# Mutating an antibody Fv against a Paenibacillus nucleotidyltransferase domain protein

The surface this Fv covered was a patch of helices and adjoining loops on a nucleotidyltransferase domain-containing protein from Paenibacillus, with hydrophobic and polar side chains interspersed.

Target sequence: MVMERVIDGMVQSVVKHCNPEQIVLFGSCAKGTFRQDSDIDLLILLDTDVPRPYRAIELKQLFLEYPVAVDLVILTPEEYEEERRKPYSFAYSVSLSGRVLYEKQNADSAAR

Starting Fv: VH: EVQLVESGGGLVQPGGSLRLSCAASGFTLSFYFMTWVRQAPGKGLEWVSVIAISGSTYYADSVKGRFTISRHNSKNTLFLQMNSLRAEDTAVYYCARTRYIRYEVVWGQGTTVTVSS VL: DIQMTQSPSSLSASVGDRVTITCRASQSVGTFLNWYQQKPGKAPKLLIFAASRLQTGAPSRFSGSGSGTDFTLTISSLQPEDFATYYCQQGLPNYPSTFGQGTKLEIK

Here is the predicted structure of the unmutated complex.
Amino acid sequence: MVMERVIDGMVQSVVKHCNPEQIVLFGSCAKGTFRQDSDIDLLILLDTDVPRPYRAIELKQLFLEYPVAVDLVILTPEEYEEERRKPYSFAYSVSLSGRVLYEKQNADSAAR
Amino acid sequence: EVQLVESGGGLVQPGGSLRLSCAASGFTLSFYFMTWVRQAPGKGLEWVSVIAISGSTYYADSVKGRFTISRHNSKNTLFLQMNSLRAEDTAVYYCARTRYIRYEVVWGQGTTVTVSS
Amino acid sequence: DIQMTQSPSSLSASVGDRVTITCRASQSVGTFLNWYQQKPGKAPKLLIFAASRLQTGAPSRFSGSGSGTDFTLTISSLQPEDFATYYCQQGLPNYPSTFGQGTKLEIK
Repeated sequence: MVMERVIDGMVQSVVKHCNPEQIVLFGSCAKGTFRQDSDIDLLILLDTDVPRPYRAIELKQLFLEYPVAVDLVILTPEEYEEERRKPYSFAYSVSLSGRVLYEKQNADSAAR
Repeated sequence: EVQLVESGGGLVQPGGSLRLSCAASGFTLSFYFMTWVRQAPGKGLEWVSVIAISGSTYYADSVKGRFTISRHNSKNTLFLQMNSLRAEDTAVYYCARTRYIRYEVVWGQGTTVTVSS
Repeated sequence: DIQMTQSPSSLSASVGDRVTITCRASQSVGTFLNWYQQKPGKAPKLLIFAASRLQTGAPSRFSGSGSGTDFTLTISSLQPEDFATYYCQQGLPNYPSTFGQGTKLEIK
């Protein structure tokens, strides 16, 4: 209950901030092996041309006041599709056990 | 549209104080890194201060202890409080917003501060 | 503090020339290096970010290269509107975020 509300708040903040294609929960929370001090692990699929080190700078600061540790991985949809085909990759693991929390449906048609 | 409008510049004597404002529109100021940059007449750009999304503040050595950056979220406005002003603080002061996730920098038009006796 | 030193401080060039401006950081900044163009009386305009990424809307004749301490801005074929002052800047995650002293590009 509390963890679910925290994750929902994070998803809403990410959507507001950058309008991503998808947000996927992975790690122990996605597998149901939740511990009280577990990190929240989010994969964010975002169409961007910046190098990977730049992608999380803003979002990490948005979550500093949250009561849990957050790991953020930000990939483009193209990077994710390519990498998830490689066994033993991070993206492959997420494609098997991750839980989609958000997927953009009508955001582009509603954007001005 | 995203806009930044500086105000509060003017003429002030050495040792005086001045508060600059930067009104933001088209975005929520507290979701971004906000920066002050200045340019003395005929000189280059000098980074002055930043307030991070977290609220942490950082200053150039030349202004540390004299200038204070702040923001008022309800007013969507960035401030620079300048105390103990010196002749070398004479400059056009710009505010800027940096977005890293889809890299861009938005600048205001600048406000002029003149420190002279 | 990380000092940014640009070379040259000024140069004269003709339309059509290839122009190269360099920037050296006193310590490694990785790829956190920006290039700006500024015309008199105007706010600076971002051209290049992350050392080599062309900003949306910037002309493709501008390119950037380098990492660590040594960086280059290149204009492949100079146009009349390119006569301006150019600044490098090291930025996040390093504070203070410092600018080079500028390079004034003048018409020959």

Nothing was measured at the bench; all structures and outcomes here were computed. Binder residues carry H: or L: for the heavy or light chain, and unprefixed residues are the target's. Numbering is sequential along each chain. Each round was compared with the working design, the best one up to that point.

## Round 1: H:Y32W, H:S54T, H:Y100G, L:A50G

H:Y32 lay against H17, H:Y100 against I57 and E58, and L:A50 against P51 and Y54, while H:S54 made a backbone hydrogen bond to Q61. Predicted affinity was severely compromised, and no reliable pose emerged. Losing the H:Y100 ring may have removed packing and loosened CDR-H3, though that mutation was never isolated.

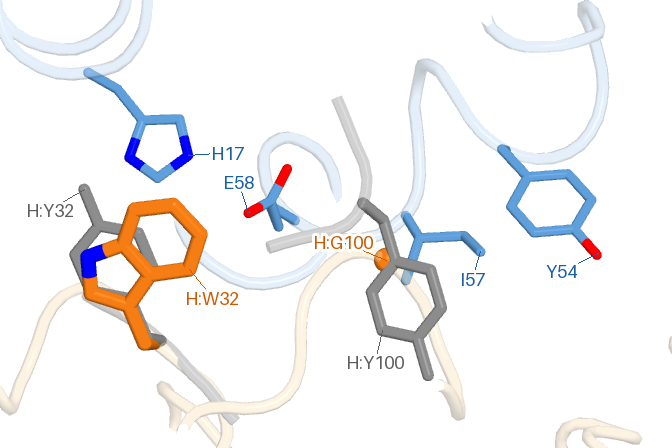
H:Y100G and H:Y32W laid onto the earlier pose, with old side chains gray, new ones orange, and target H17, Y54, I57 and E58 blue. Here and below, any dashes link polar atoms that lie close in one sampled model; the text goes by what most predictions agree on, which may be fewer bonds.

## Round 2: H:R99Y, H:I101A, L:F49Y, L:R53Y

H:R99 and L:R53 hydrogen-bonded to the backbones of H17 and D49, respectively. H:I101 nestled among C18, L46, R55 and E58, and L:F49 covered V50. Modelled binding was sharply reduced, leaving the placement uncertain. Alanine probably underfilled the isoleucine's niche, but the other mutations could also be responsible.

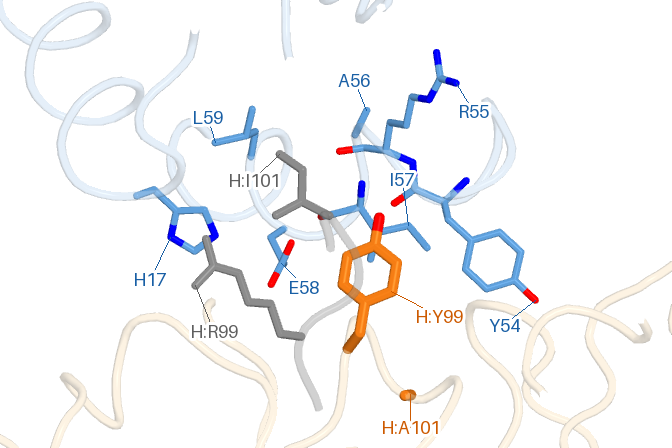
H:I101A and H:R99Y on the earlier pose, with H17 and Y54 through L59.

## Round 3: L:Y95Q

L:Y95, in CDR-L3, had no consistent target contact. The predicted interaction suffered badly, with no dependable pose. Direct contacts did not explain the loss.

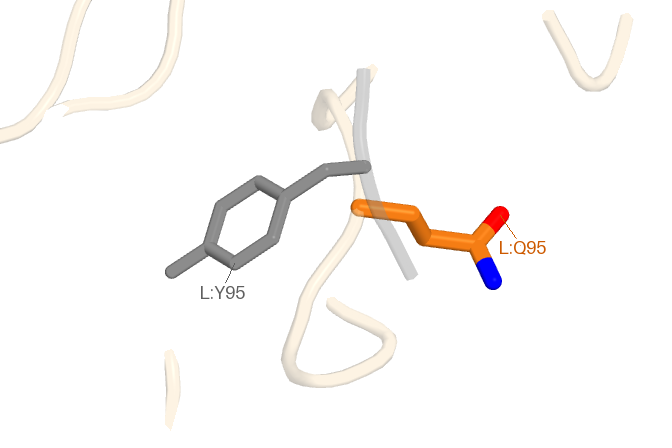
L:Y95Q, with no target residue close enough to draw.

## Round 4: H:F31P, H:T98R, H:R99S, L:T31D

H:F31 grazed H17 and L62, and H:T98 grazed E58. H:R99 bonded to the H17 backbone, and L:T31 made a backbone hydrogen bond to Y54. Computed affinity was compromised. Both bonds disappeared, as did packing between H:I53 and L62, which probably outweighed a new contact between L:P93 and I57.

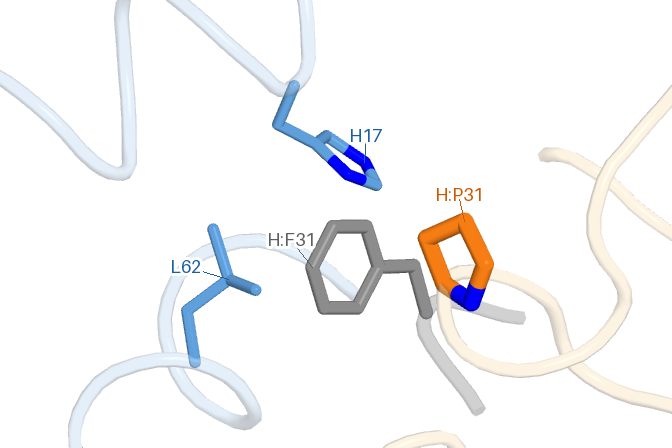
H:F31P beside H17 and L62.

## Round 5: H:F31I, H:I101Y, L:F49H, L:A50M

H:F31 skimmed H17 and L62, H:I101 filled the niche by C18 and L46, L:F49 met V50, and L:A50 met P51 and Y54. Expected binding fell steeply, and the Fv could not be placed reliably. Tyrosine and methionine may have been too bulky for such closely packed positions.

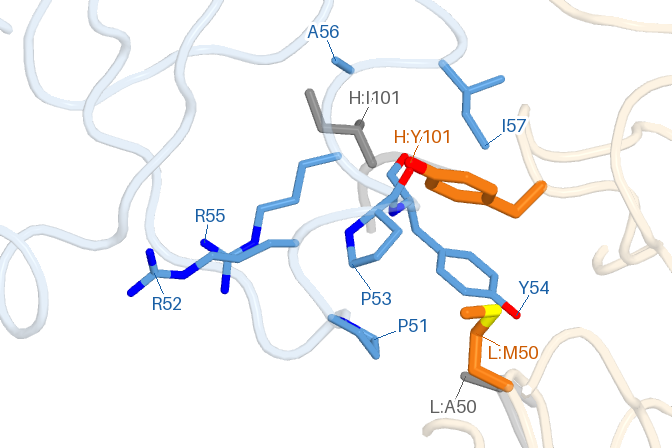
H:I101Y and L:A50M on the earlier pose, with P51 through I57.

## Round 6: H:I53M, H:S54N, H:T98S, L:R53K

In CDR-H2, H:I53 rested on E58, Q61 and L62, and H:S54 bonded to Q61. H:T98 brushed E58, while L:R53 reached D49 and P51. The modelled interaction suffered heavily. Without a trustworthy pose, the loss could not be traced to any one of these fairly conservative mutations.

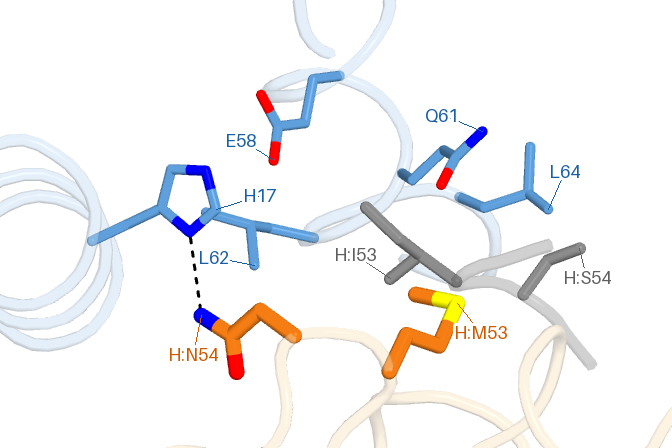
H:I53M and H:S54N with H17, E58, Q61, L62 and L64.

## Round 7: L:R53Y

This CDR-L2 arginine bonded to the D49 backbone and leaned on P51. Predicted affinity was greatly compromised, and no clear pose remained. The starting interface may have been too marginal to spare that hydrogen bond.

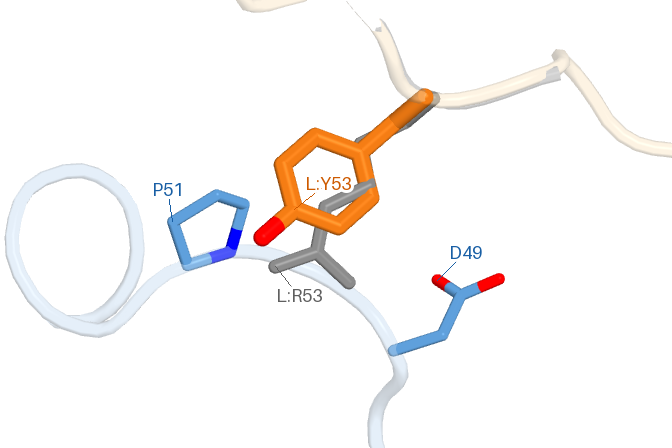
L:R53Y on the earlier pose, beside D49 and P51.

## Round 8: H:Y32A, H:F33P, L:F32Y, L:L92D

H:Y32 contacted H17, H:F33 spanned I57, E58 and Q61, L:F32 lay on Y54, and L:L92 just reached I57. Computed binding was much reduced, with the complex unresolved. Removing aromatic rings from CDR-H1 and placing a charge near hydrophobic I57 were both plausible causes.

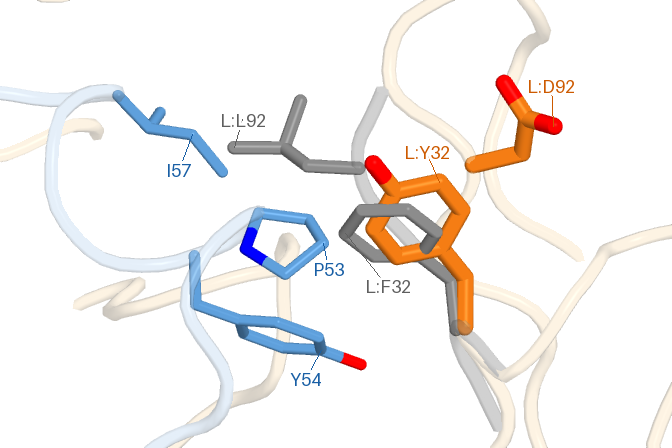
L:F32Y and L:L92D on the earlier pose, with P53, Y54 and I57.

## Round 9: L:N94S

L:N94, in CDR-L3, made no lasting contact with the target. The predicted interaction suffered severely, and the pose became uncertain. The contacts offered no explanation.

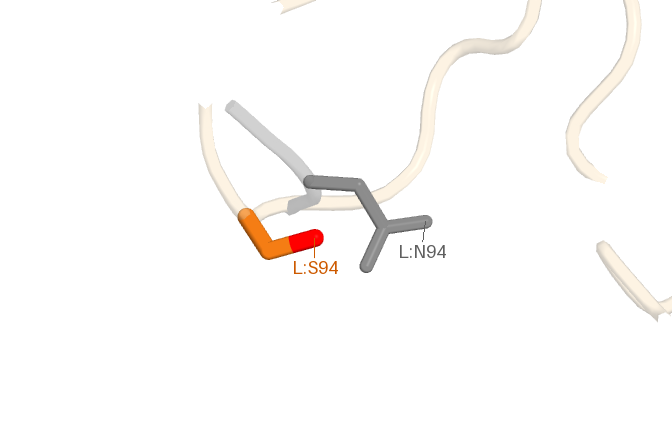
L:N94S on the earlier pose, with no target residue in drawing range.

## Round 10: L:G91D

L:G91, in the same loop, also lacked a steady target partner. Modelled affinity was badly compromised, with no convincing placement. A marginal interface may have been sensitive to added bulk or charge here.

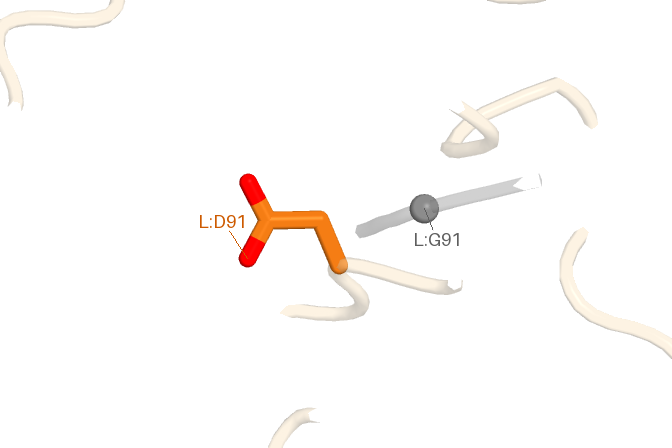
L:G91D, with no target residue near enough to show.

## Round 11: H:I53P

Besides touching E58, Q61 and L62, H:I53 made a backbone hydrogen bond to Q61. Predicted binding dropped sharply, without a settled pose. Proline lacks an amide hydrogen and restricts the backbone, so it may have disturbed both bonding and packing. The starting Fv remained the working design.

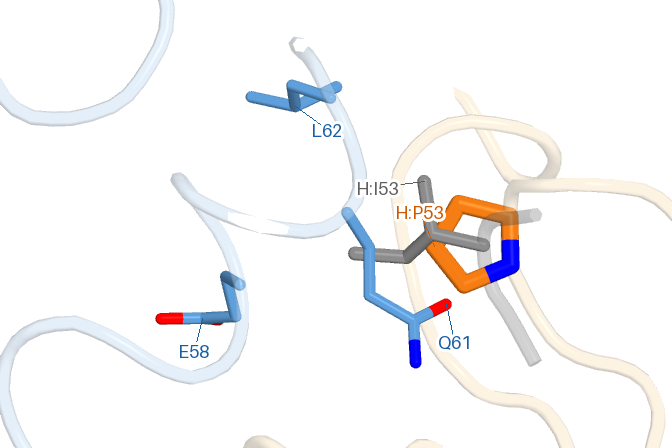
H:I53P on the earlier pose, with E58, Q61 and L62.

## Round 12: H:T98I

H:T98, near the base of CDR-H3, made only glancing contact with E58. The computed interaction benefited greatly, and this variant became the working design.

Isoleucine still only grazed E58. The gains appeared on the light chain, where L:F32 picked up P53 and L:P93 settled against Y54 and I57. Isoleucine keeps threonine's beta branching but is larger and nonpolar, so it may have improved packing within the Fv and steadied the loops facing the target.

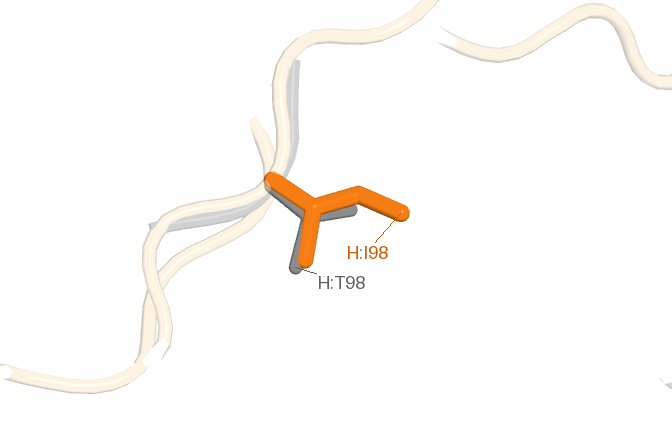
H:T98I, with no target residue close enough to draw.

## Round 13: H:F33I, H:S54L, H:I101L, L:T31I

H:F33 covered I57, E58 and Q61, and H:S54 now bonded to Q61 through both backbone and side chain. H:I101 sat against C18 and L46, while L:T31 brushed Y54. Expected affinity was severely compromised, and no credible pose remained. The lost ring, the lost hydroxyl and the altered branching at H:101 could each have contributed.

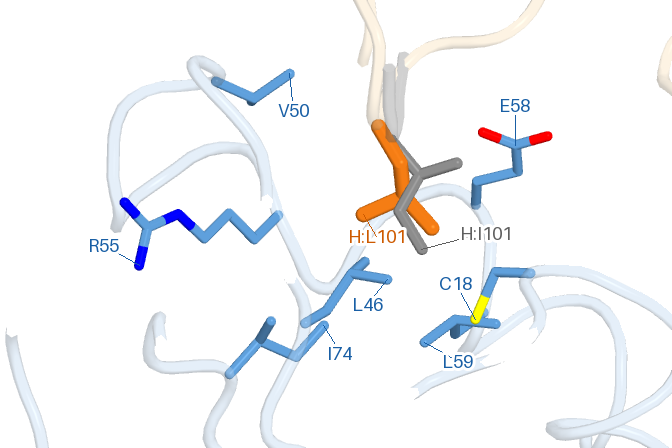
H:I101L among C18, L46, V50, R55, E58, L59 and I74.

## Round 14: L:R53Y

With H:T98I in place, L:R53 still bonded to the D49 backbone and lay against P51. Modelled binding was essentially unchanged, and the mutation was not kept. Tyrosine retained P51 but gave up the hydrogen bond. The contrast with round 7 suggested that H:T98I had made that bond dispensable.

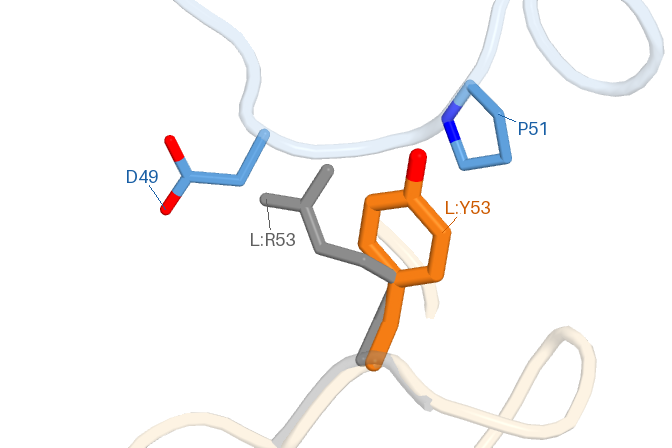
L:R53Y beside D49 and P51.

## Round 15: H:Y32G, L:R53Y, L:N94S, L:Y95Q

H:Y32 rested on H17 and L:R53 engaged D49 and P51, while neither CDR-L3 residue touched the target consistently. The predicted interaction benefited, and all four mutations joined H:T98I in the working design.

H:G32 lost hold of H17, but H:F31 packed there instead. H:R99 traded its bond to the H17 backbone for packing and a salt bridge with E58. L:Y53 lay on P51, L:S94 grazed Q61, and L:Q95 found no steady partner. Packing of H:F33 against E58 and H:I53 against L62 was lost.

Removing the H:Y32 ring may have let its neighbours rearrange and form the charge pair, but no single mutation could be credited. Each light-chain mutation had been very damaging alone in the starting Fv, so the background evidently mattered.

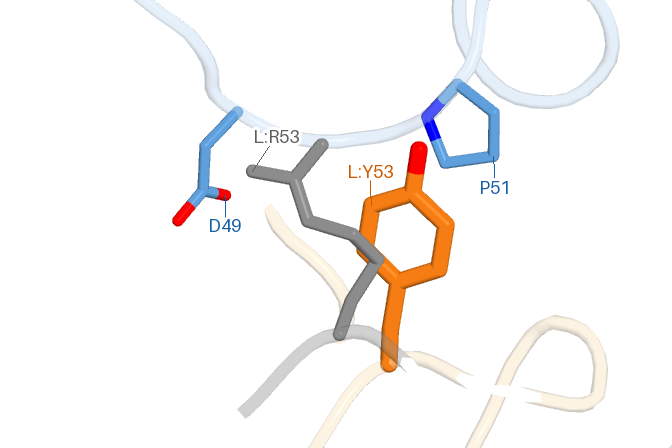
L:R53Y with target D49 and P51.

## Round 16: L:G91D

L:G91 still had no regular target contact. Computed affinity was practically unaltered, and glycine was retained. The aspartate only brushed Y54. Compared with round 10, a better-anchored interface seemed able to absorb the change.

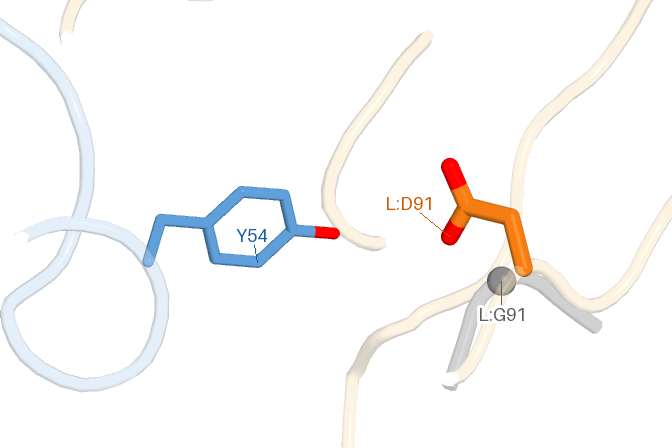
L:G91D near Y54.

## Round 17: L:L33F

L:L33, in CDR-L1, lightly touched Y54. Predicted binding stayed about the same, so leucine was kept. Phenylalanine touched Y54 just as lightly, and L:T31 regained its backbone hydrogen bond to Y54, apparently with little net effect.

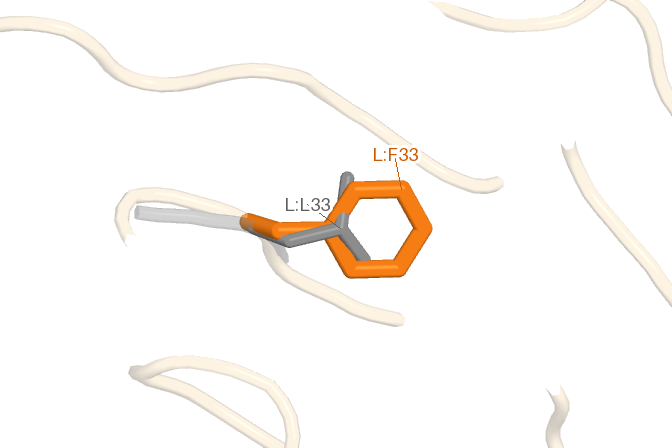
L:L33F, with no target residue in drawing range.

## Round 18: H:Y58N

H:Y58, in CDR-H2, had no persistent target contact. The modelled interaction was largely unaffected, and the mutation was not carried forward. Asparagine found no steady partner either, consistent with a position outside the interface.

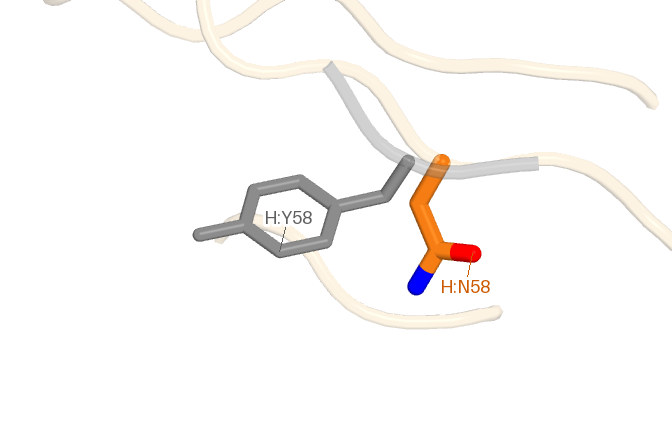
H:Y58N, with no target residue near enough to show.

## What the predictions favored

The best design came from round 15 and carried H:Y32G, H:T98I, L:R53Y, L:N94S and L:Y95Q. Its interface was confidently modelled, and its predicted binding was far better than that of the starting Fv.

Final Fv: VH: EVQLVESGGGLVQPGGSLRLSCAASGFTLSFGFMTWVRQAPGKGLEWVSVIAISGSTYYADSVKGRFTISRHNSKNTLFLQMNSLRAEDTAVYYCARIRYIRYEVVWGQGTTVTVSS VL: DIQMTQSPSSLSASVGDRVTITCRASQSVGTFLNWYQQKPGKAPKLLIFAASYLQTGAPSRFSGSGSGTDFTLTISSLQPEDFATYYCQQGLPSQPSTFGQGTKLEIK

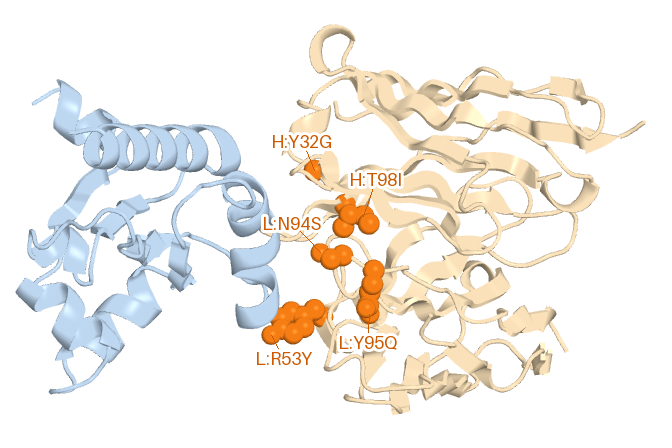
The final complex, with the target pale blue, the binder pale orange and mutated side chains as orange spheres.

The predictions favored an interface centred on CDR-H3. Isoleucine at H:101 fitted among C18, L46, E58 and L59, with backbone hydrogen bonds to T48 and E58. Arginine at H:102 bonded to the C18 and D47 backbones, and arginine at H:99 paired with E58. Behind these contacts, nonpolar isoleucine at H:98 gave the only gain traceable to a single mutation.

Around that centre, the models favored rings against the target's helix: H:Y100, H:Y103 and L:F32 at Y54, and H:F33 and L:P93 at I57. Further aromatics covered the edges, with H:F31 on K16 and H17, L:F49 on V50 and L:Y53 on P51. Small L:A50 fitted against P51 and Y54, while aliphatic H:I53 and the H:S54 hydroxyl held Q61.

The predictions argued against proline at H:53. They also disfavored replacing H:F33, H:Y100, H:I101, H:S54 or L:A50, although those positions were only changed in combinations. Other penalties depended on context: mutations in CDR-L2 and CDR-L3 that badly hurt the starting Fv's predicted binding were tolerated in designs carrying H:T98I.